The target is an HPt domain-containing protein from unclassified Elusimicrobiota, possibly just one domain of it: MKRIIRVDGELADIIPAYLAHRREELAQLPALLAAGDFDALRVIGHKMRGSGGGYGLDLLTEIGERMENSAKTKDKSALAAQAAELKEFLDNVEVQFVPDK

The starting design is an 84-residue minibinder: SEESEDEEEEERNDQARELLLEAYRRVRRFLREAKSSGNPEAWARFKAEALERLREIYEDYEFYFDDDLRDIFRIIKALIEEFQ

The site is mostly helical. One stretch of the target runs from acidic E10 and D13, past nonpolar L11 and I14, to H21 and R22. Another carries R42, V43, H46 and K47, followed by G50, S51, G54 and Y55, and a loop supplies D100. The binder's first helix lies against both stretches, while its third meets the region from D13 to R22.

All structures and binding changes here are computed, not measured, and come from a model's assessment of each variant's interface. Each mutant is made from the best design so far and compared with it. Substitutions always refer to the binder.

## Mutant 1

In the binder's first helix, D6 forms a salt bridge with target R42, while R28 rests against target E10 and pairs with target D13. What do D6Q and R28K do together?

They are predicted to stabilize the complex, and both are carried forward. Q6 only grazes R42, and K28 keeps the arginine's contacts, as suits a positive side chain on an acidic patch. The contacts offer no clear reason for the gain, and neither substitution can take sole credit.

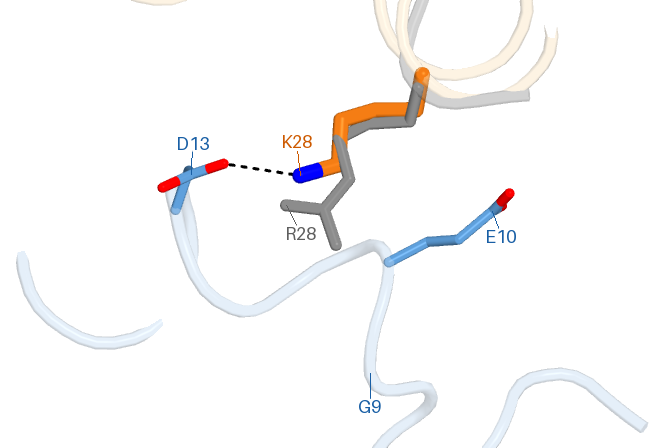
R28K beside target G9, E10 and D13, with the old side chain gray, the new one orange and target residues blue. The close-ups each come from a single predicted structure, whose polar contacts are dashed; only those that persist from model to model count as bonds in the text.

## Mutant 2

Binder E10 pairs with target R42 and touches H46, but sits near the target's like-charged E68. In the third helix, I72 contacts target I14. How do E10L and I72V fare?

This mutant outperforms in silico and becomes the best design so far. L10 lies against target V43, H46 and K47, and V72 still reaches I14. Target R42 now pairs with binder E7 and hydrogen-bonds to Q6. Leucine plausibly adds nonpolar contact while removing a repulsion, though the smaller valine may also contribute.

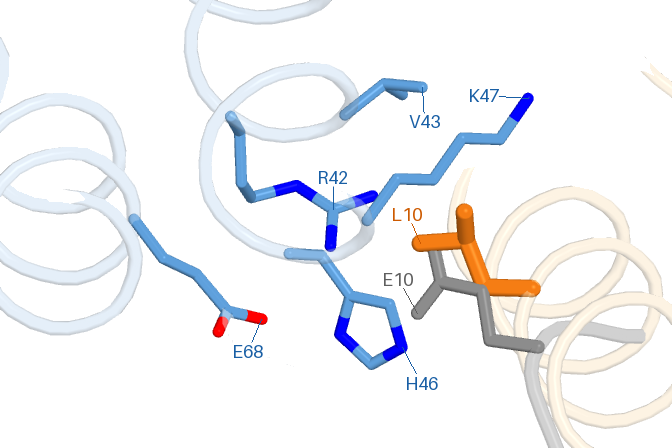
E10L among target R42, V43, H46, K47 and E68.

## Mutant 3

Binder Q6 hydrogen-bonds to target R42 and touches V43, and binder R17 lies over target G50 and S51. What follows from Q6W with R17E?

The pair is predicted to be tolerated, with no real gain, and is not kept. W6 leans on R42 and V43, while E17 retains contact with S51. Accepting both added bulk and a charge reversal suggests that these positions are permissive, unless the effects cancel.

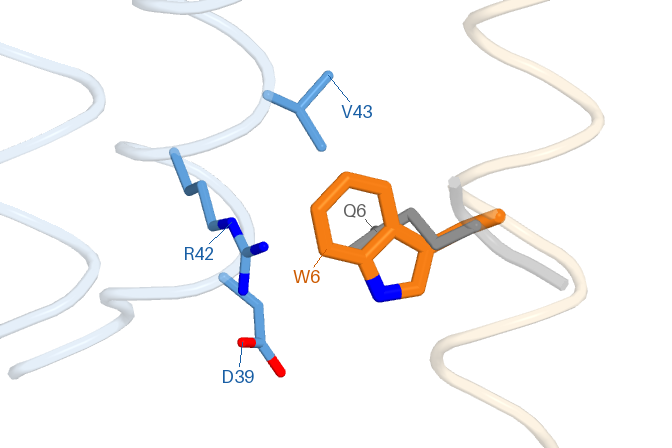
Q6W near target D39, R42 and V43.

## Mutant 4

Binder R32 forms salt bridges with target E10 and D100, and D66, in a binder loop, forms one with target K47. What is the effect of R32E and D66E?

They are predicted to diminish binding sharply and are discarded. E66 still pairs with K47, but E32 has no lasting contact with the target. The likelier cause is the charge reversal, which puts an acid where acidic target residues had a positive partner.

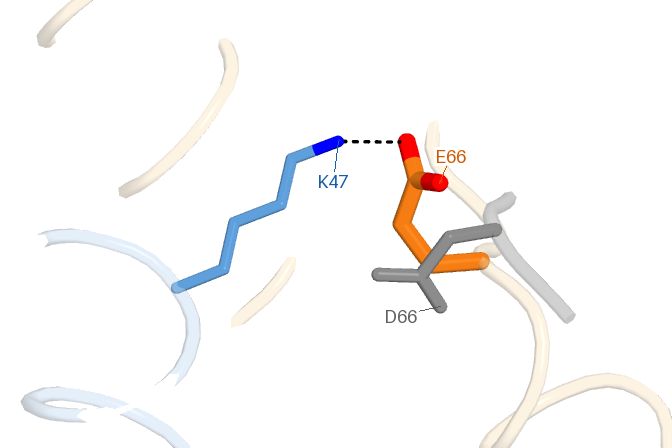
D66E beside target K47.

## Mutant 5

Binder Q6 contacts target R42 and V43, and binder L10 sits against target V43, H46 and K47. How does the design respond to Q6E and L10E?

It underperforms in silico, so Q6 and L10 stay. Both glutamates form salt bridges with target R42, but binder E7 loses its own. Position 10 also gives up V43 and K47 and again puts a negative charge near target E68. Crowding acids around one arginine seems a poor trade for leucine's packing.

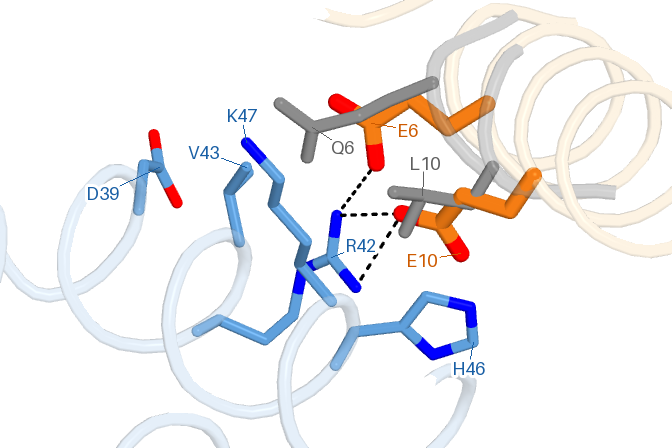
L10E and Q6E with target D39, R42, V43, H46 and K47.

## Mutant 6

L69, in the binder's third helix, makes no sustained contact with the target. Does L69N matter?

It is predicted to boost binding and joins the best design so far. N69 does not engage the target either. Elsewhere, binder Y24 gains a hydrogen bond to the backbone of target D13, while some contacts disappear, including the salt bridge from binder D66 to target K47. The benefit may be indirect, and the contacts do not explain it.

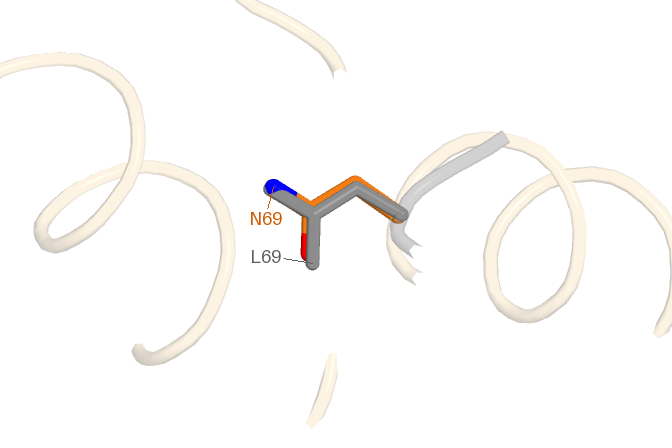
L69N, with no target residue close enough to draw.

## Mutant 7

Binder S4 has no stable target contact. Binder Y24 nestles against target E10, L11, D13 and I14, hydrogen-bonding to the backbone of E10 and D13. What happens with S4T and Y24H?

The mutant performs about equally in silico and is not adopted. T4 stays off the interface. H24 loses E10 but still covers L11, D13 and I14 and hydrogen-bonds to D13, so a smaller ring appears able to do much of tyrosine's job.

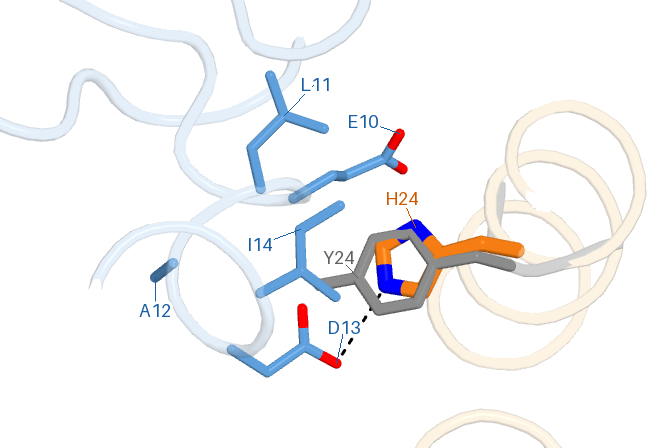
Y24H against target E10, L11, A12, D13 and I14.

## Mutant 8

In the third helix, binder D67 touches target H21 and lies near the target's negatively charged E24. What does D67P do?

Proline is predicted to be tolerated, but brings no advantage, so D67 remains. P67 keeps the H21 contact and removes the like-charge pairing. Its position at the start of the helix, where proline is least disruptive, may explain why it fits.

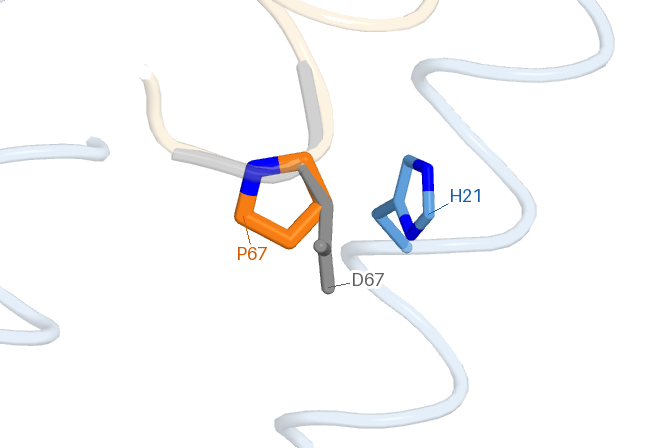
D67P beside target H21.

## Mutant 9

Binder Y24 packs across target E10, L11, D13 and I14 and makes backbone hydrogen bonds there. Binder K28 touches target E10 and pairs with D13. How do Y24F and K28V turn out?

They are predicted to destabilize the complex severely and are dropped. F24 still covers L11, D13 and I14 but has no hydroxyl for hydrogen bonding. V28 touches E10 without the D13 salt bridge. Either loss of polar contact could be responsible, and this mutant cannot separate them.

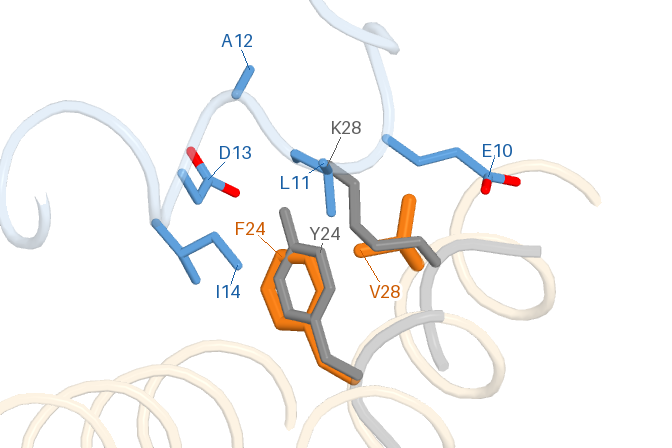
Y24F and K28V with target E10, L11, A12, D13 and I14.

## Mutant 10

Binder D71 contacts target A17 and hydrogen-bonds to H21, whereas binder I80 has no regular target partner. What comes of D71N with I80L?

The pair is expected neither to help nor to hurt and is set aside. N71 only brushes target I14, A17 and H21, and L80 remains off the interface. Binder D68 picks up a hydrogen bond to H21, which may compensate.

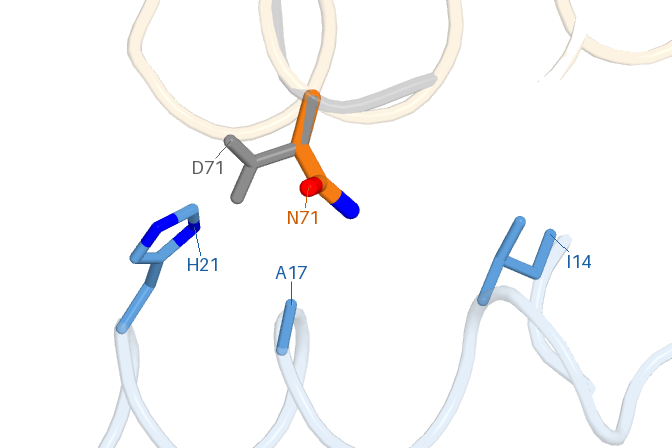
D71N near target I14, A17 and H21.

## Mutant 11

Binder Y24 spans target E10, L11, D13 and I14, with hydrogen bonds to the backbone, and binder I75 rests on target D13 and I14. What if Y24F is paired with I75T?

This combination is predicted to be tolerated, leaving the best design so far unchanged. F24 preserves the tyrosine's packing, and T75 touches only I14. The ring therefore seems more important than its hydroxyl, which points to K28V as the likelier problem in mutant 9.

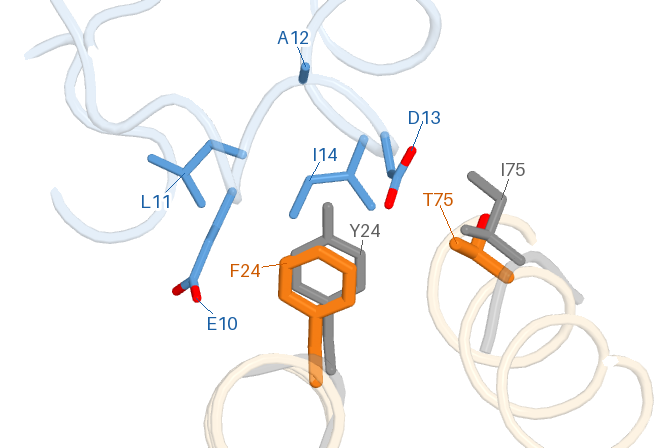
Y24F and I75T with target E10, L11, A12, D13 and I14.

## Mutant 12

Binder K28 contacts target E10 and forms a salt bridge with D13, while binder D66 now scarcely reaches target K47. How do K28I and D66Y perform?

They are predicted to be highly damaging and are not retained. I28 touches E10 but cannot pair with D13. Y66 settles against K47, which binder L10 no longer contacts. As in mutant 9, a large drop accompanies loss of the charge at 28, although the bulky tyrosine may share the blame.

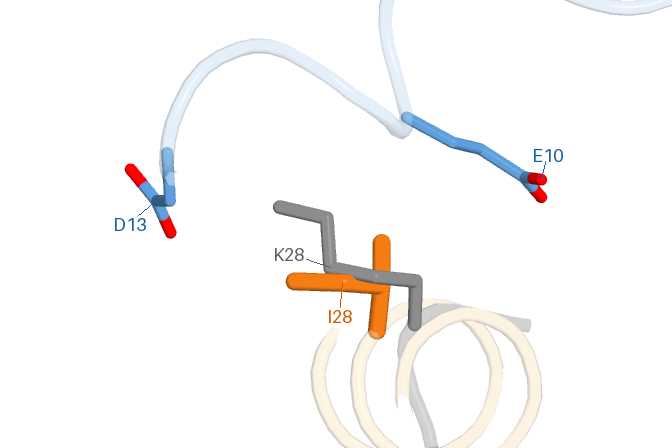
K28I beside target E10 and D13.

## Mutant 13

F73, in the binder's third helix, has no persistent contact with the target. What is the result of F73V?

The mutant roughly matches the best design so far in silico, and F73 stays. V73 is also off the interface, which probably explains the indifference. The salt bridge between binder D66 and target K47 returns without evident benefit.

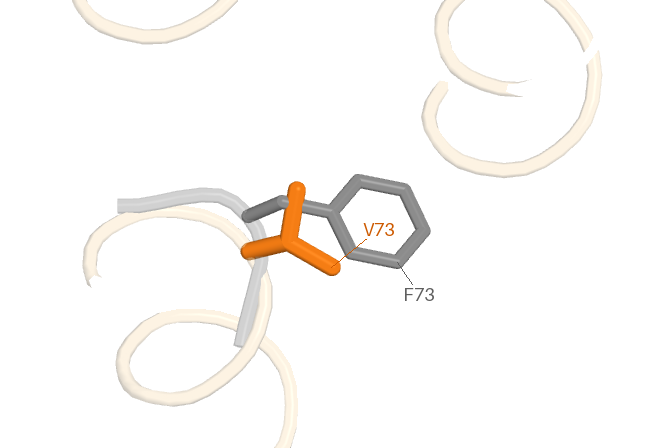
F73V, with no target residue near enough to show.

## Mutant 14

Binder E7 forms a salt bridge with target R42, and binder D67 touches target H21 near E24. What do E7W and D67L bring?

They are expected to hurt badly and are rejected. The model cannot place this binder with confidence, so no new contacts can be read from it. Since position 67 accepted an uncharged proline, replacing R42's partner with tryptophan is a reasonable suspect, but leucine is not cleared.

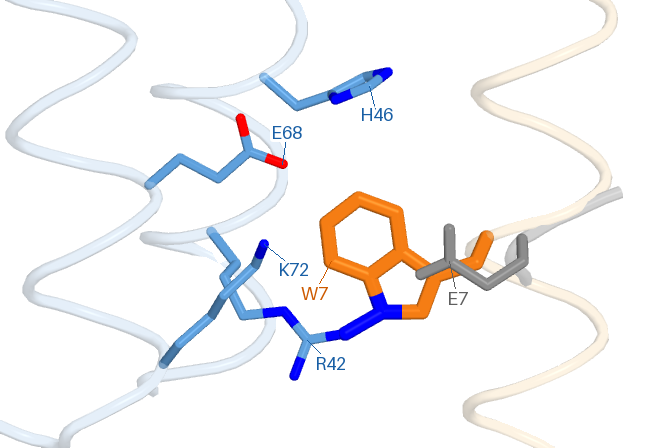
E7W with target R42, H46, E68 and K72.

## Mutant 15

Binder R29, in the first helix, makes only glancing contact with target E10. How does R29I fare?

It is predicted to leave binding essentially unchanged and is not taken up. I29 is just as marginal to E10. Unlike its neighbors K28 and R32, R29 had no salt bridge to the target, which is probably why its charge is dispensable.

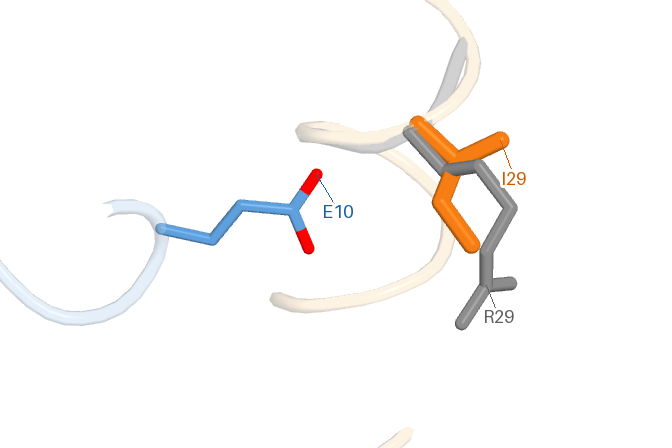
R29I near target E10.

## Mutant 16

Binder I75 lies against target D13 and I14. What does I75T do by itself?

Threonine is predicted to be tolerated but no better, so I75 remains. T75 keeps the I14 contact, perhaps through its methyl group, and lets go of D13. This makes it less likely that I75T masked a penalty from Y24F in mutant 11.

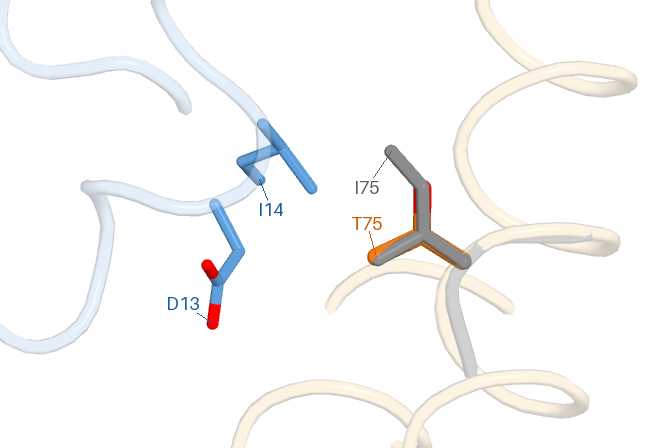
I75T beside target D13 and I14.

## Mutant 17

Binder L21 sits on target G54 and Y55, and binder K28 touches target E10 while pairing with D13. What is the outcome of L21M with K28R?

The pair is predicted to diminish binding and goes no further. M21 keeps Y55 but trades G54 for target I14. R28 holds the D13 salt bridge but loses its packing against E10. With the charge preserved, shape at one or both positions is the probable issue.

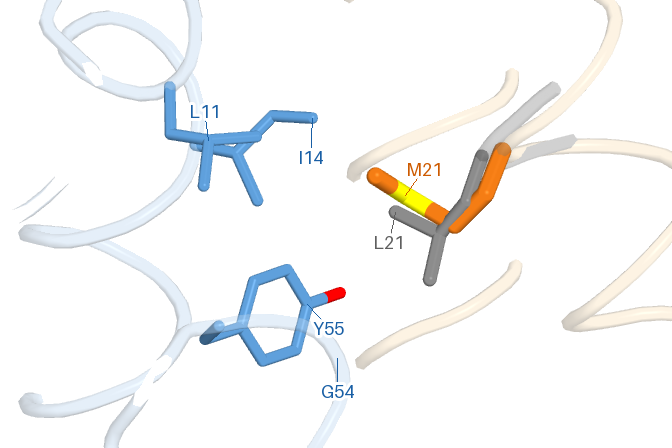
L21M among target L11, I14, G54 and Y55.

## Mutant 18

Binder V72 contacts target I14. What happens when V72I restores the starting residue?

The mutant underperforms in silico by a wide margin, so valine stays. I72 still touches I14, but contacts along the binder's first helix are lost: Q6 with target D39, L10 with K47 and L21 with G54. The extra carbon may shift how the binder seats. Because this substitution stands alone, it also suggests that I72V contributed in mutant 2.

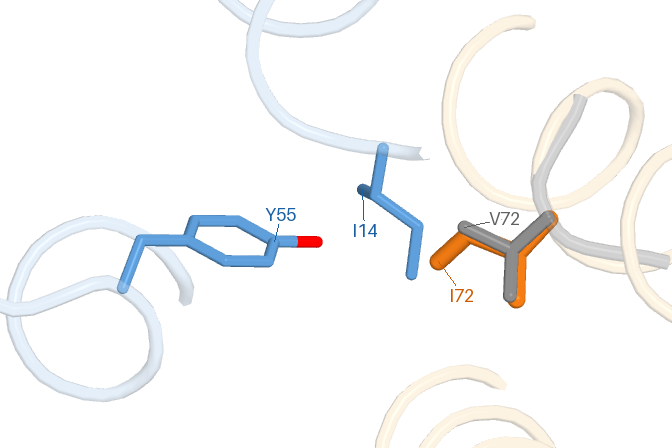
V72I near target I14 and Y55.

## Mutant 19

Binder L10 lies against target V43, H46 and K47, and binder L21 against target G54 and Y55. What do L10F and L21R do?

They are predicted to destabilize the complex greatly, and both leucines stay. F10 loses K47, R21 loses Y55, and binder Y24 comes away from target D13. A rigid ring and a long charged side chain may each fit these surfaces less well than leucine, though their shares are unknown.

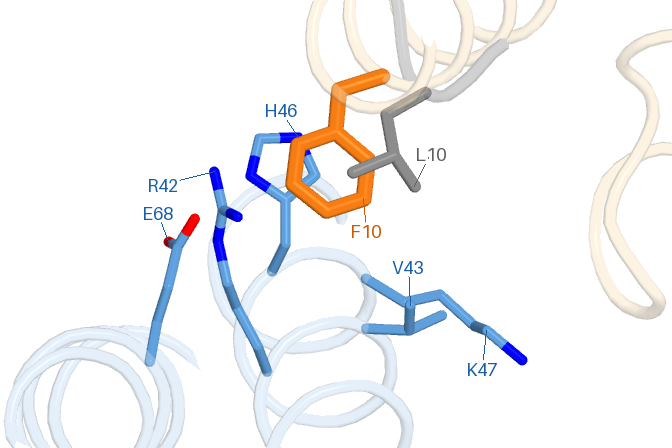
L10F among target R42, V43, H46, K47 and E68.

## The resulting design

The best design overall is mutant 6, which carries D6Q, E10L, R28K, L69N and I72V. It far outperforms the start in silico, and its interface is modelled with confidence.

Its sequence is: SEESEQEEELERNDQARELLLEAYRRVKRFLREAKSSGNPEAWARFKAEALERLREIYEDYEFYFDDDNRDVFRIIKALIEEFQ

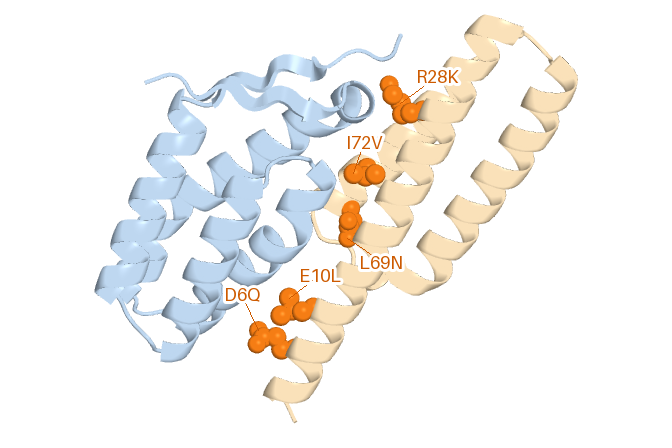
The whole final complex, with the target pale blue, the binder pale orange and side chains that differ from the start as orange spheres.

## What this target wants

The predictions favor positive side chains at binder positions 28 and 32, facing target E10, D13 and D100, and an acid at 7 to meet target R42. Between these charged ends, they favor leucine at 10 against target V43, H46 and K47, leucine at 21 against G54 and Y55, and an aromatic ring at 24 over L11, D13 and I14. Most of these preferences are inferred from paired substitutions.

The clearest single-position evidence favors valine over isoleucine at 72, against target I14, and asparagine over leucine at 69, off the interface. Binder positions 29, 73 and 75 accept the changes tried, and 6, 17, 67 and 71 appear to allow some variation.

The predictions argue against crowding acids around target R42, removing the positive charge at binder 28 or 32, and adding bulk at binder 7, 10 or 72. Replacing binder L21 or D66 also calls for caution, since every mutant that did so underperforms in silico.